A tyrosine on a loop of the target, the ChsH2 C-terminal OB-fold domain-containing protein from Thermodesulfobacteriota, marked one end of the site covered by a 79-residue helical minibinder. All structures and binding outcomes described here were computed, and none was measured.

The target sequence: MAEISDKDEVLFPELFNVDKEGRVRLVAGYSKESNNWTFPKYLADPVSFSDEVEERLLSPTGELHSFTVVRRSMPEFPVPYALALVDFPEGVRVMAQVETNDPEGLKIGQRMGVTVGTVKKSKDGKDVKSYKFVPVNN

The starting binder: GSEEEEAEFAQKFEEAQEEVAELMAAAQSGDESSEEHLKEARKLIESLKEIVKMVSEEHKEELEIWVAQFEAFVDSLEQ

The predicted pose of the binder on its target:
Amino acid sequence: MAEISDKDEVLFPELFNVDKEGRVRLVAGYSKESNNWTFPKYLADPVSFSDEVEERLLSPTGELHSFTVVRRSMPEFPVPYALALVDFPEGVRVMAQVETNDPEGLKIGQRMGVTVGTVKKSKDGKDVKSYKFVPVNN
Amino acid sequence: GSEEEEAEFAQKFEEAQEEVAELMAAAQSGDESSEEHLKEARKLIESLKEIVKMVSEEHKEELEIWVAQFEAFVDSLEQ
């Protein structure tokens, strides 16, 4: 169950949805003209150039395409952390940090769900939350 | 930002992700083309940084964060 309180600072609040049960799904753009999905939603579809782009939720899980463990980053992003590219069935590839206690244990091709967690620190040193990937155990 | 700037960002970012995918495939097979894909990915990252300068002020910081994280991804692949 994803947890965001009124006191939390949120990065990219428009890019994910948390339902009543705490399930998290990414918010993508979809063009009926081209049948093209993007993440994030852009003001115009890059394939058709139509400005009729709708918000749609991506599938709840995707496939881990690639990842790395970042050990040097901007000061706001405490290291180390795992950063992954995940392919969703809709044909979009999304980058996000991975919520895991064992980043070296990630395996290319495994299923990845979406959650909310700390991704950086604010200027005041407070946690900033956003979407993250999480391994799906089956 | 304008619709044109965001569309250009979207196209360049997709190209950058494709170069990273090629880089990782080449590295796994021992293919020396990985260096060329790395160079192209970094070129695209620099283009993205320039495009972000032209987006609306409200979105600029968020897109800068996205590009910075992607750059960190690419940087870590050299290590």

That tyrosine, the target's Tyr42, lay with Leu43 and Pro46 against the binder's first helix. The binder's third helix ran from the target's Phe12 across strands bearing Met95, Leu83 and Thr68. Each mutant was made from the best design so far, the incumbent, and compared with it.

The first mutation, Met24Leu, replaced a first-helix methionine that rested on the target's Ser66. On this prediction, it would make binding no different. Leucine kept the contact, suggesting that either nonpolar side chain sufficed, and the starting design remained the incumbent.

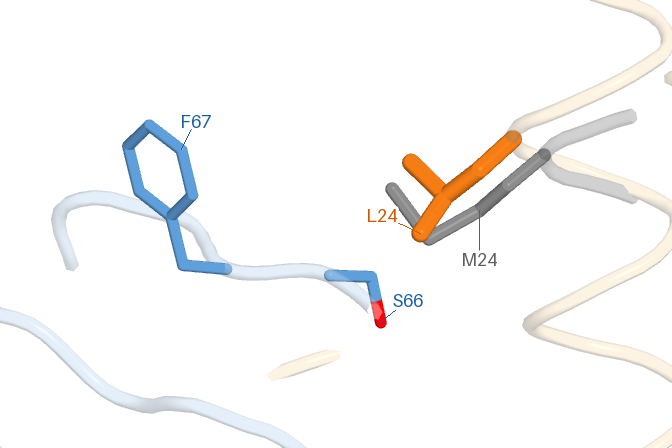
Met24Leu beside the target's Ser66 and Phe67, with the old side chain gray, the new one orange and target residues blue. These views use one predicted model apiece and draw its polar contacts as dashes; some don't hold up in repeat predictions, and the text doesn't count them.

Glu62Pro changed a third-helix glutamate that touched the target's Phe12 and sat near its similarly charged Glu14. The mutation rendered the binder less potent in the model and was dropped. Proline touched both residues without the charge repulsion, but the binder's Gln11 and Gln17 lost hydrogen bonds to the target's backbone. Proline lacks an amide hydrogen and may have strained the helix.

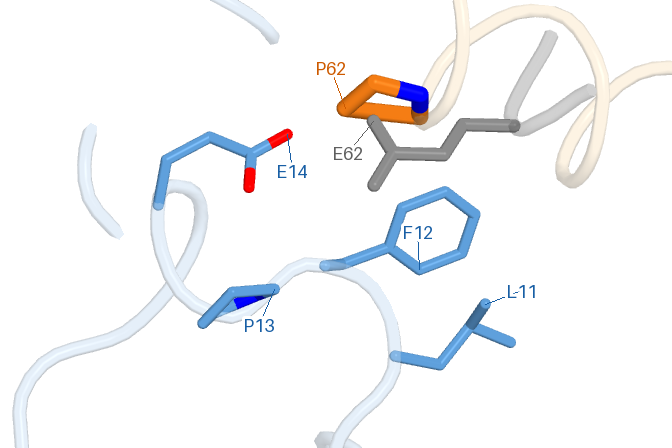
Glu62Pro with target residues Leu11, Phe12, Pro13 and Glu14.

Ala21Glu altered a first-helix alanine that only grazed the target's His65 and Arg93. By the model's reckoning, this mutant was about as good a binder as the incumbent, and it was not kept. Glutamate formed a salt bridge with Arg93 while the binder's Gln17 lost its hydrogen bond to that arginine's backbone, so gain and loss may have cancelled.

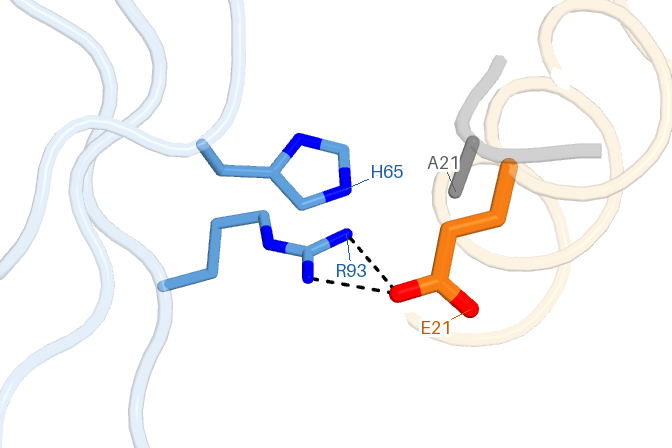
Ala21Glu with target residues His65 and Arg93.

Next came Leu77Thr, near the end of the third helix, where leucine brushed the target's Thr68. The predicted hold on the target was neither tighter nor looser, and leucine stayed. Threonine was equally peripheral, and the loss of a hydrogen bond between the binder's Ser76 and Thr68 apparently cost little.

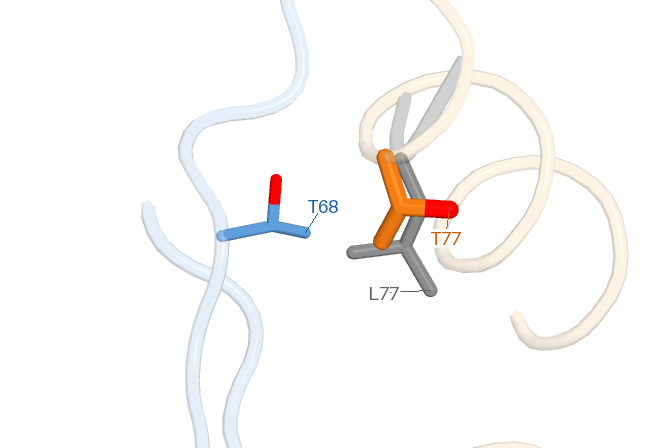
Leu77Thr next to the target's Thr68.

Ile65Trp enlarged a third-helix residue that lay against the target's Leu11 and Phe12. This mutant was predicted to bind better and became the incumbent. Tryptophan kept those partners and reached the target's Phe77, Gln97 and Val119, while the binder's Glu61 gained a salt bridge to the target's Lys120. The broad indole ring probably covered a mostly nonpolar patch that isoleucine was too small to span.

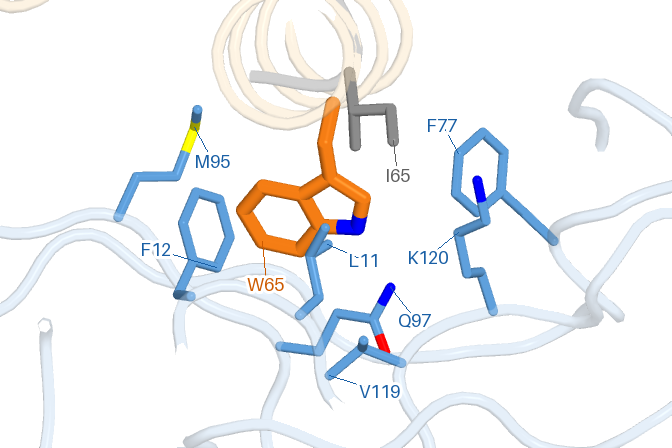
Ile65Trp among target residues Leu11, Phe12, Phe77, Met95, Gln97, Val119 and Lys120.

Glu62His/Ala72Ile changed two third-helix positions. In the incumbent, Glu62 touched the target's Leu11 and Phe12 and hydrogen-bonded to Tyr42 and the Phe12 backbone, while Ala72 met the target's Val70. With both mutations made, the binder was expected to bind better, and both were carried forward. Histidine settled against the target's Phe12, Leu15, Pro40 and Tyr131, hydrogen-bonding to that tyrosine, and isoleucine reached Leu83 as well as Val70. Each plausibly buried more nonpolar surface, but neither could be credited alone.

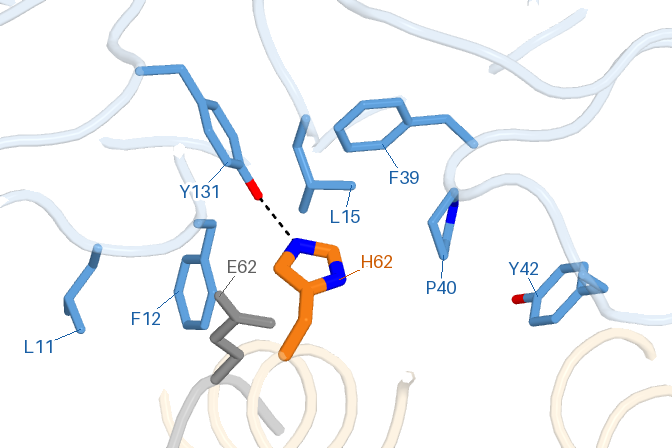
Glu62His with target residues Leu11, Phe12, Leu15, Phe39, Pro40, Tyr42 and Tyr131.

Phe73Lys replaced a third-helix ring seated on the target's Phe67, Thr68, Leu83 and Leu85. On this prediction, it would make binding far weaker, and it was rejected. Lysine retained only Thr68 and Leu83, and the binder's neighbouring Gln69 and Ile72 lost contacts too. The likely cause was twofold: a slender chain could not fill the ring's place, and a charge is costly to bury among hydrophobic residues.

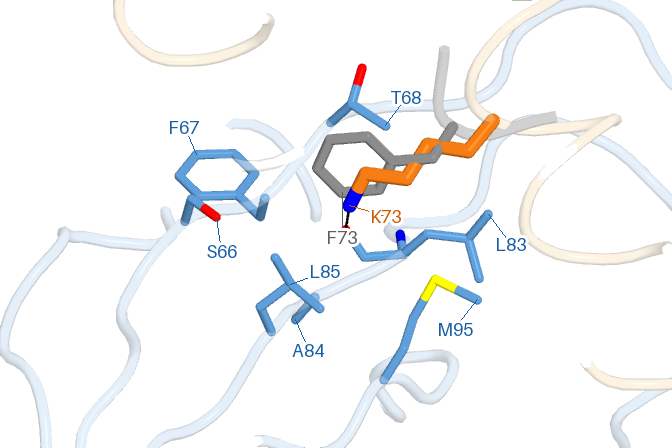
Phe73Lys over the target's Phe67, Thr68, Leu83, Leu85 and Met95.

Glu3Ala trimmed a glutamate at the start of the first helix that touched the target's Leu43 and Ala44, close to the negative charge of Asp51. It left the binder neither more nor less potent in the model and was not adopted. Alanine removed the repulsion but also most of the contact; perhaps these offset each other, or neither mattered much.

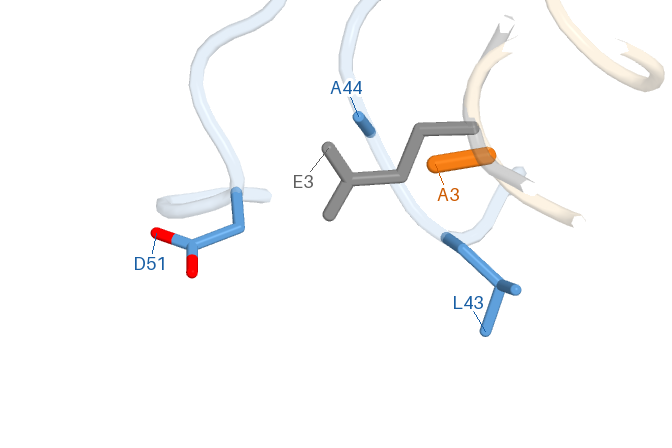
Glu3Ala near target residues Leu43, Ala44 and Asp51.

Glu6Met/Phe70Leu involved both helices. Glu6 lay on the target's Tyr42 and Leu43 and hydrogen-bonded to the Leu43 backbone, while Phe70 leaned on the target's Met95. By the model's reckoning, this mutant was a weaker binder than the incumbent, which stood. Both new side chains kept their neighbours, but the hydrogen bond disappeared, and the binder's Glu3 and Ala10 lost contacts with the Tyr42 loop. A loosened first helix or the missing aromatic ring could have been responsible.

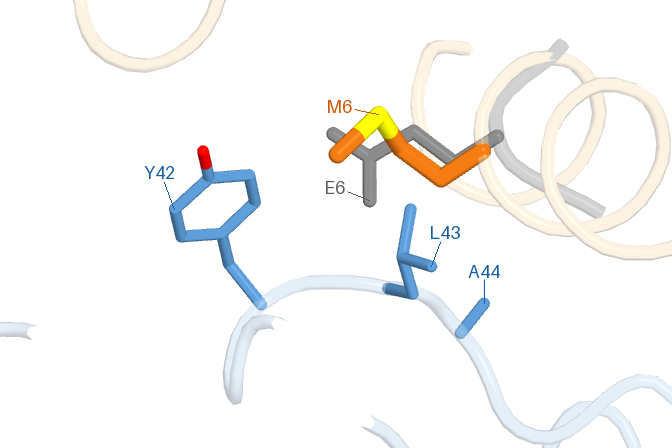
Glu6Met against target residues Tyr42, Leu43 and Ala44.

Gln17Val was then tried in the first helix, where glutamine rested on the target's Arg93. The computed hold was neither tighter nor looser, so glutamine remained. Valine kept Arg93 and added the target's Leu85, but the binder's Trp66 lost a hydrogen bond to the target's Tyr131. Position 17 did not seem to need a polar group.

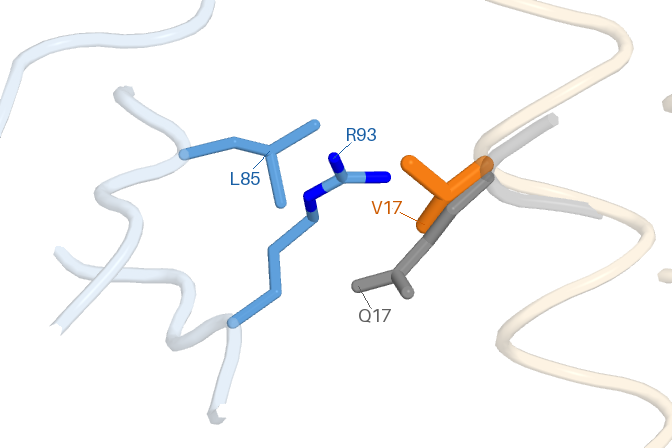
Gln17Val with target residues Leu85 and Arg93.

Phe9Ile/Trp65Phe shrank two aromatic residues. Phe9, in the first helix, now scarcely reached the target's Tyr42, whereas Trp65 spread over the target's Leu11, Phe12, Phe77, Val119 and Lys120. The mutant was predicted to bind worse and was discarded. Ile9 made no lasting target contact, Phe65 fell short of Lys120, and the binder's Leu63 came away from the target's Pro40 and Tyr42. That fitted a preference for the larger ring at position 65, although losing Phe9 might also have disturbed the binder.

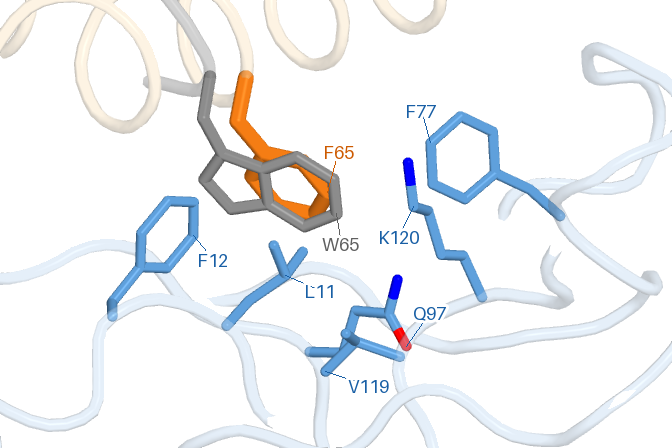
Trp65Phe among target residues Leu11, Phe12, Phe77, Gln97, Val119 and Lys120.

Glu61Asp shortened a third-helix side chain that touched the target's Phe12. With this mutation, the binder was expected to bind equally well, and the incumbent was unchanged. Aspartate kept the charge but hardly reached Phe12, suggesting that this contact contributed little. Some contacts farther along the helix also lapsed without evident cost.

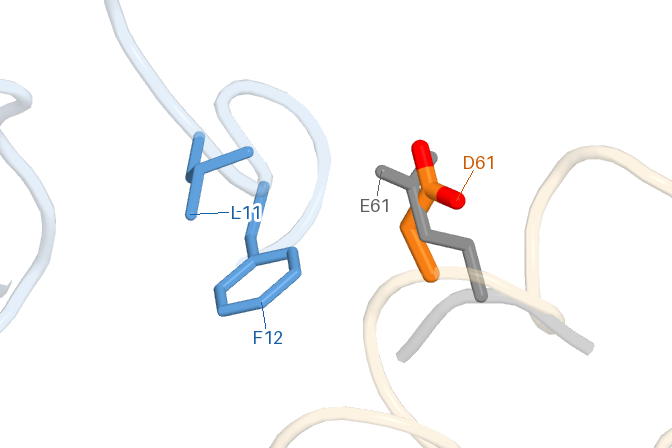
Glu61Asp beside target residues Leu11 and Phe12.

Ile72Met exchanged the branched side chain lying on the target's Val70 and Leu83 for a flexible one. On this prediction, it would make no real difference to binding, and isoleucine was retained. Methionine held Val70 but lost Leu83, so the exact shape of this nonpolar residue appeared unimportant.

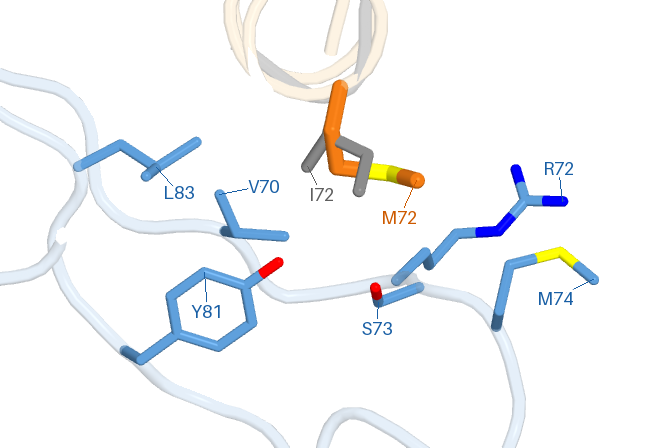
Ile72Met with the target's Val70, Tyr81 and Leu83 and its loop from Arg72 to Met74.

Trp66Glu replaced a third-helix tryptophan that touched the target's Phe39 and Val94 and hydrogen-bonded to its Tyr131. The mutation rendered the binder more potent in the model, and this mutant became the incumbent. Glutamate gave up the nonpolar contacts but also bonded to Tyr131, and the binder's Gln11 regained its hydrogen bond to the backbone of the target's Pro46. The contacts did not fully explain the gain, since that Gln11 bond had also returned in mutants that fared no better. Possibly the carboxylate suited the tyrosine hydroxyl better, or the indole had been crowded.

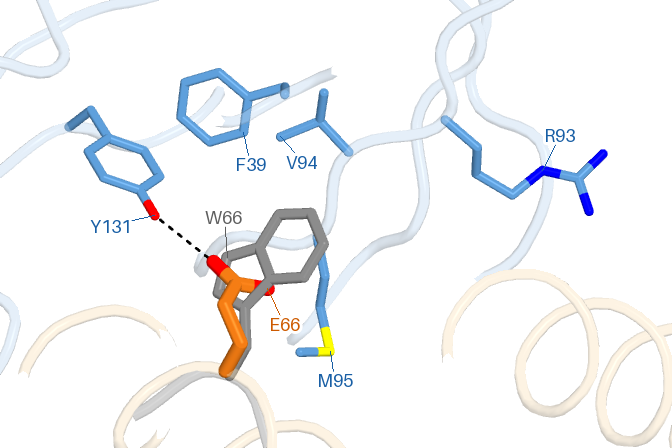
Trp66Glu with target residues Phe39, Arg93, Val94, Met95 and Tyr131.

Glu18Thr/Leu63Tyr paired a first-helix glutamate lacking any stable target contact with a third-helix leucine tucked against the target's Pro40 and Tyr42. By the model's reckoning, the mutant was a weaker binder than the incumbent, and it was set aside. Thr18 stayed clear of the target, Tyr63 lost Pro40, and the binder's His59 left the target's Tyr42 and Leu43. Tyrosine may have been too bulky, though threonine, which favors helices poorly, could have shared the blame.

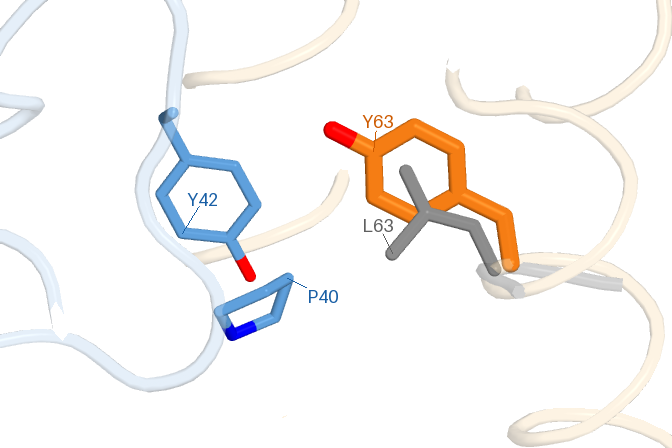
Leu63Tyr against target residues Pro40 and Tyr42.

His59Tyr enlarged a third-helix residue resting on the target's Tyr42 and Leu43. The predicted hold was looser, and histidine stayed. Tyrosine kept both partners and added contact with the target's Lys41, including a hydrogen bond to its backbone, while the binder's Gln11 lost its bond to Pro46. The local contacts did not account for the decline, though the bigger ring may have shifted the binder against this loop.

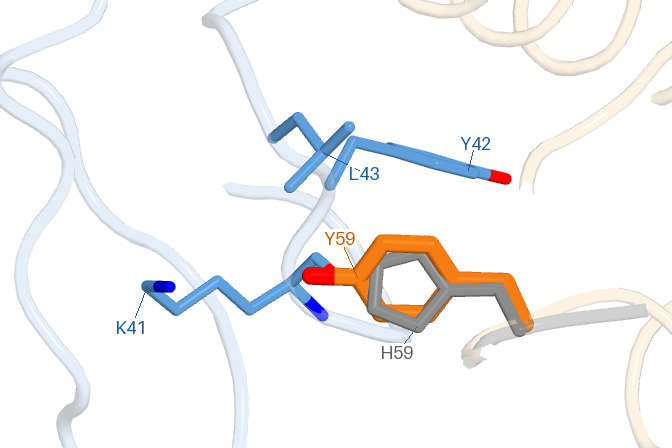
His59Tyr with target residues Lys41, Tyr42 and Leu43.

His62Phe removed the polar atoms from a ring that touched the target's Phe12, Leu15 and Pro40 and hydrogen-bonded to its Tyr131. The mutant was computed to bind about as well and was not taken up. Phenylalanine kept the nonpolar partners and added the target's Phe39, while both position 62 and the binder's Glu66 lost their bonds to Tyr131. Extra hydrophobic contact may have compensated for the lost hydrogen bonds.

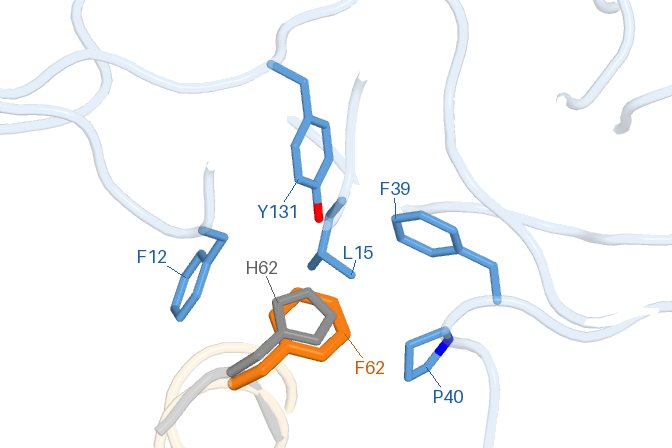
His62Phe among target residues Phe12, Leu15, Phe39, Pro40 and Tyr131.

Ala10Gln/Met24Leu changed two first-helix residues, an alanine fitted against the target's Tyr42 and Pro46 and the methionine on its Ser66. With both mutations made, the binder was expected to bind worse, and neither was kept. Gln10 retained its neighbours and Leu24 only skimmed Ser66, while the binder's Gln11 lost its bond to Pro46 and Leu63 left the target's Pro40. Because Met24Leu alone had been neutral, albeit in an earlier design, crowding by glutamine was the likelier cause.

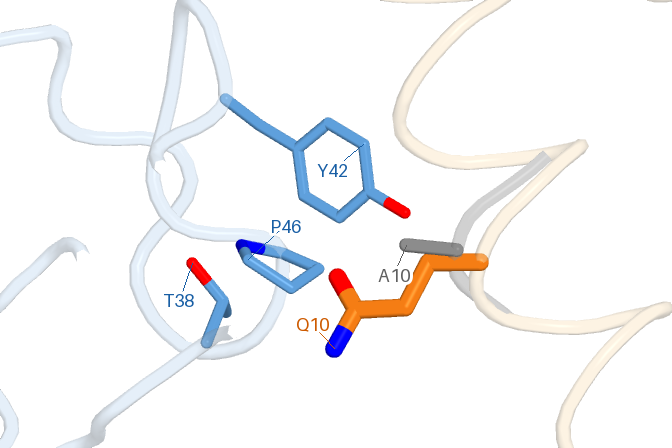
Ala10Gln with target residues Thr38, Tyr42 and Pro46.

The best design overall carried Glu62His/Ile65Trp/Trp66Glu/Ala72Ile, all in the third helix. It was predicted to bind far better than the starting design, with a confidently modelled interface.

Its sequence: GSEEEEAEFAQKFEEAQEEVAELMAAAQSGDESSEEHLKEARKLIESLKEIVKMVSEEHKEHLEWEVAQFEIFVDSLEQ

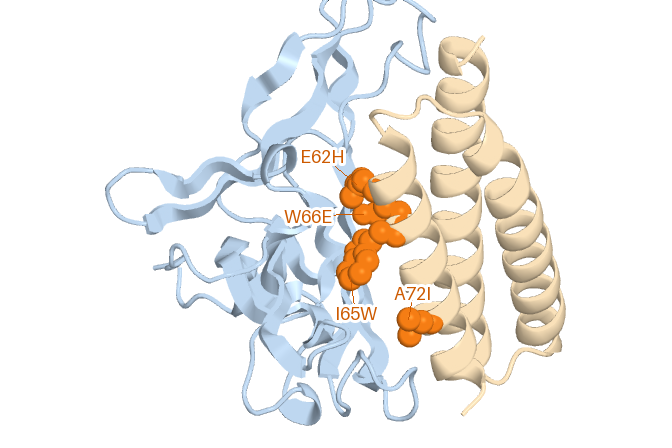
The final complex, with the target pale blue, the binder pale orange and side chains that differ from the start shown as orange spheres.

For this target, the predictions favored a binder anchored by two large aromatics on its third helix: Phe73 on the target's Phe67, Leu83 and Leu85, and Trp65 across the target's Leu11, Phe12, Phe77 and Val119. Binder position 62 accepted histidine or phenylalanine beside the target's Leu15 and Pro40, position 66 did better with glutamate than tryptophan facing the target's Tyr131, and position 72 took isoleucine or methionine on the target's Val70. The substitutions tried at binder positions 3, 17, 21, 24, 61 and 77 made little difference.

Around the target's Tyr42, the predictions favored keeping the binder's His59 and, less certainly because they were changed only in pairs, Glu6, Ala10 and Leu63. They argued against extra bulk along that loop, against proline at position 62 and, most strongly, against lysine in the hydrophobic seat of Phe73.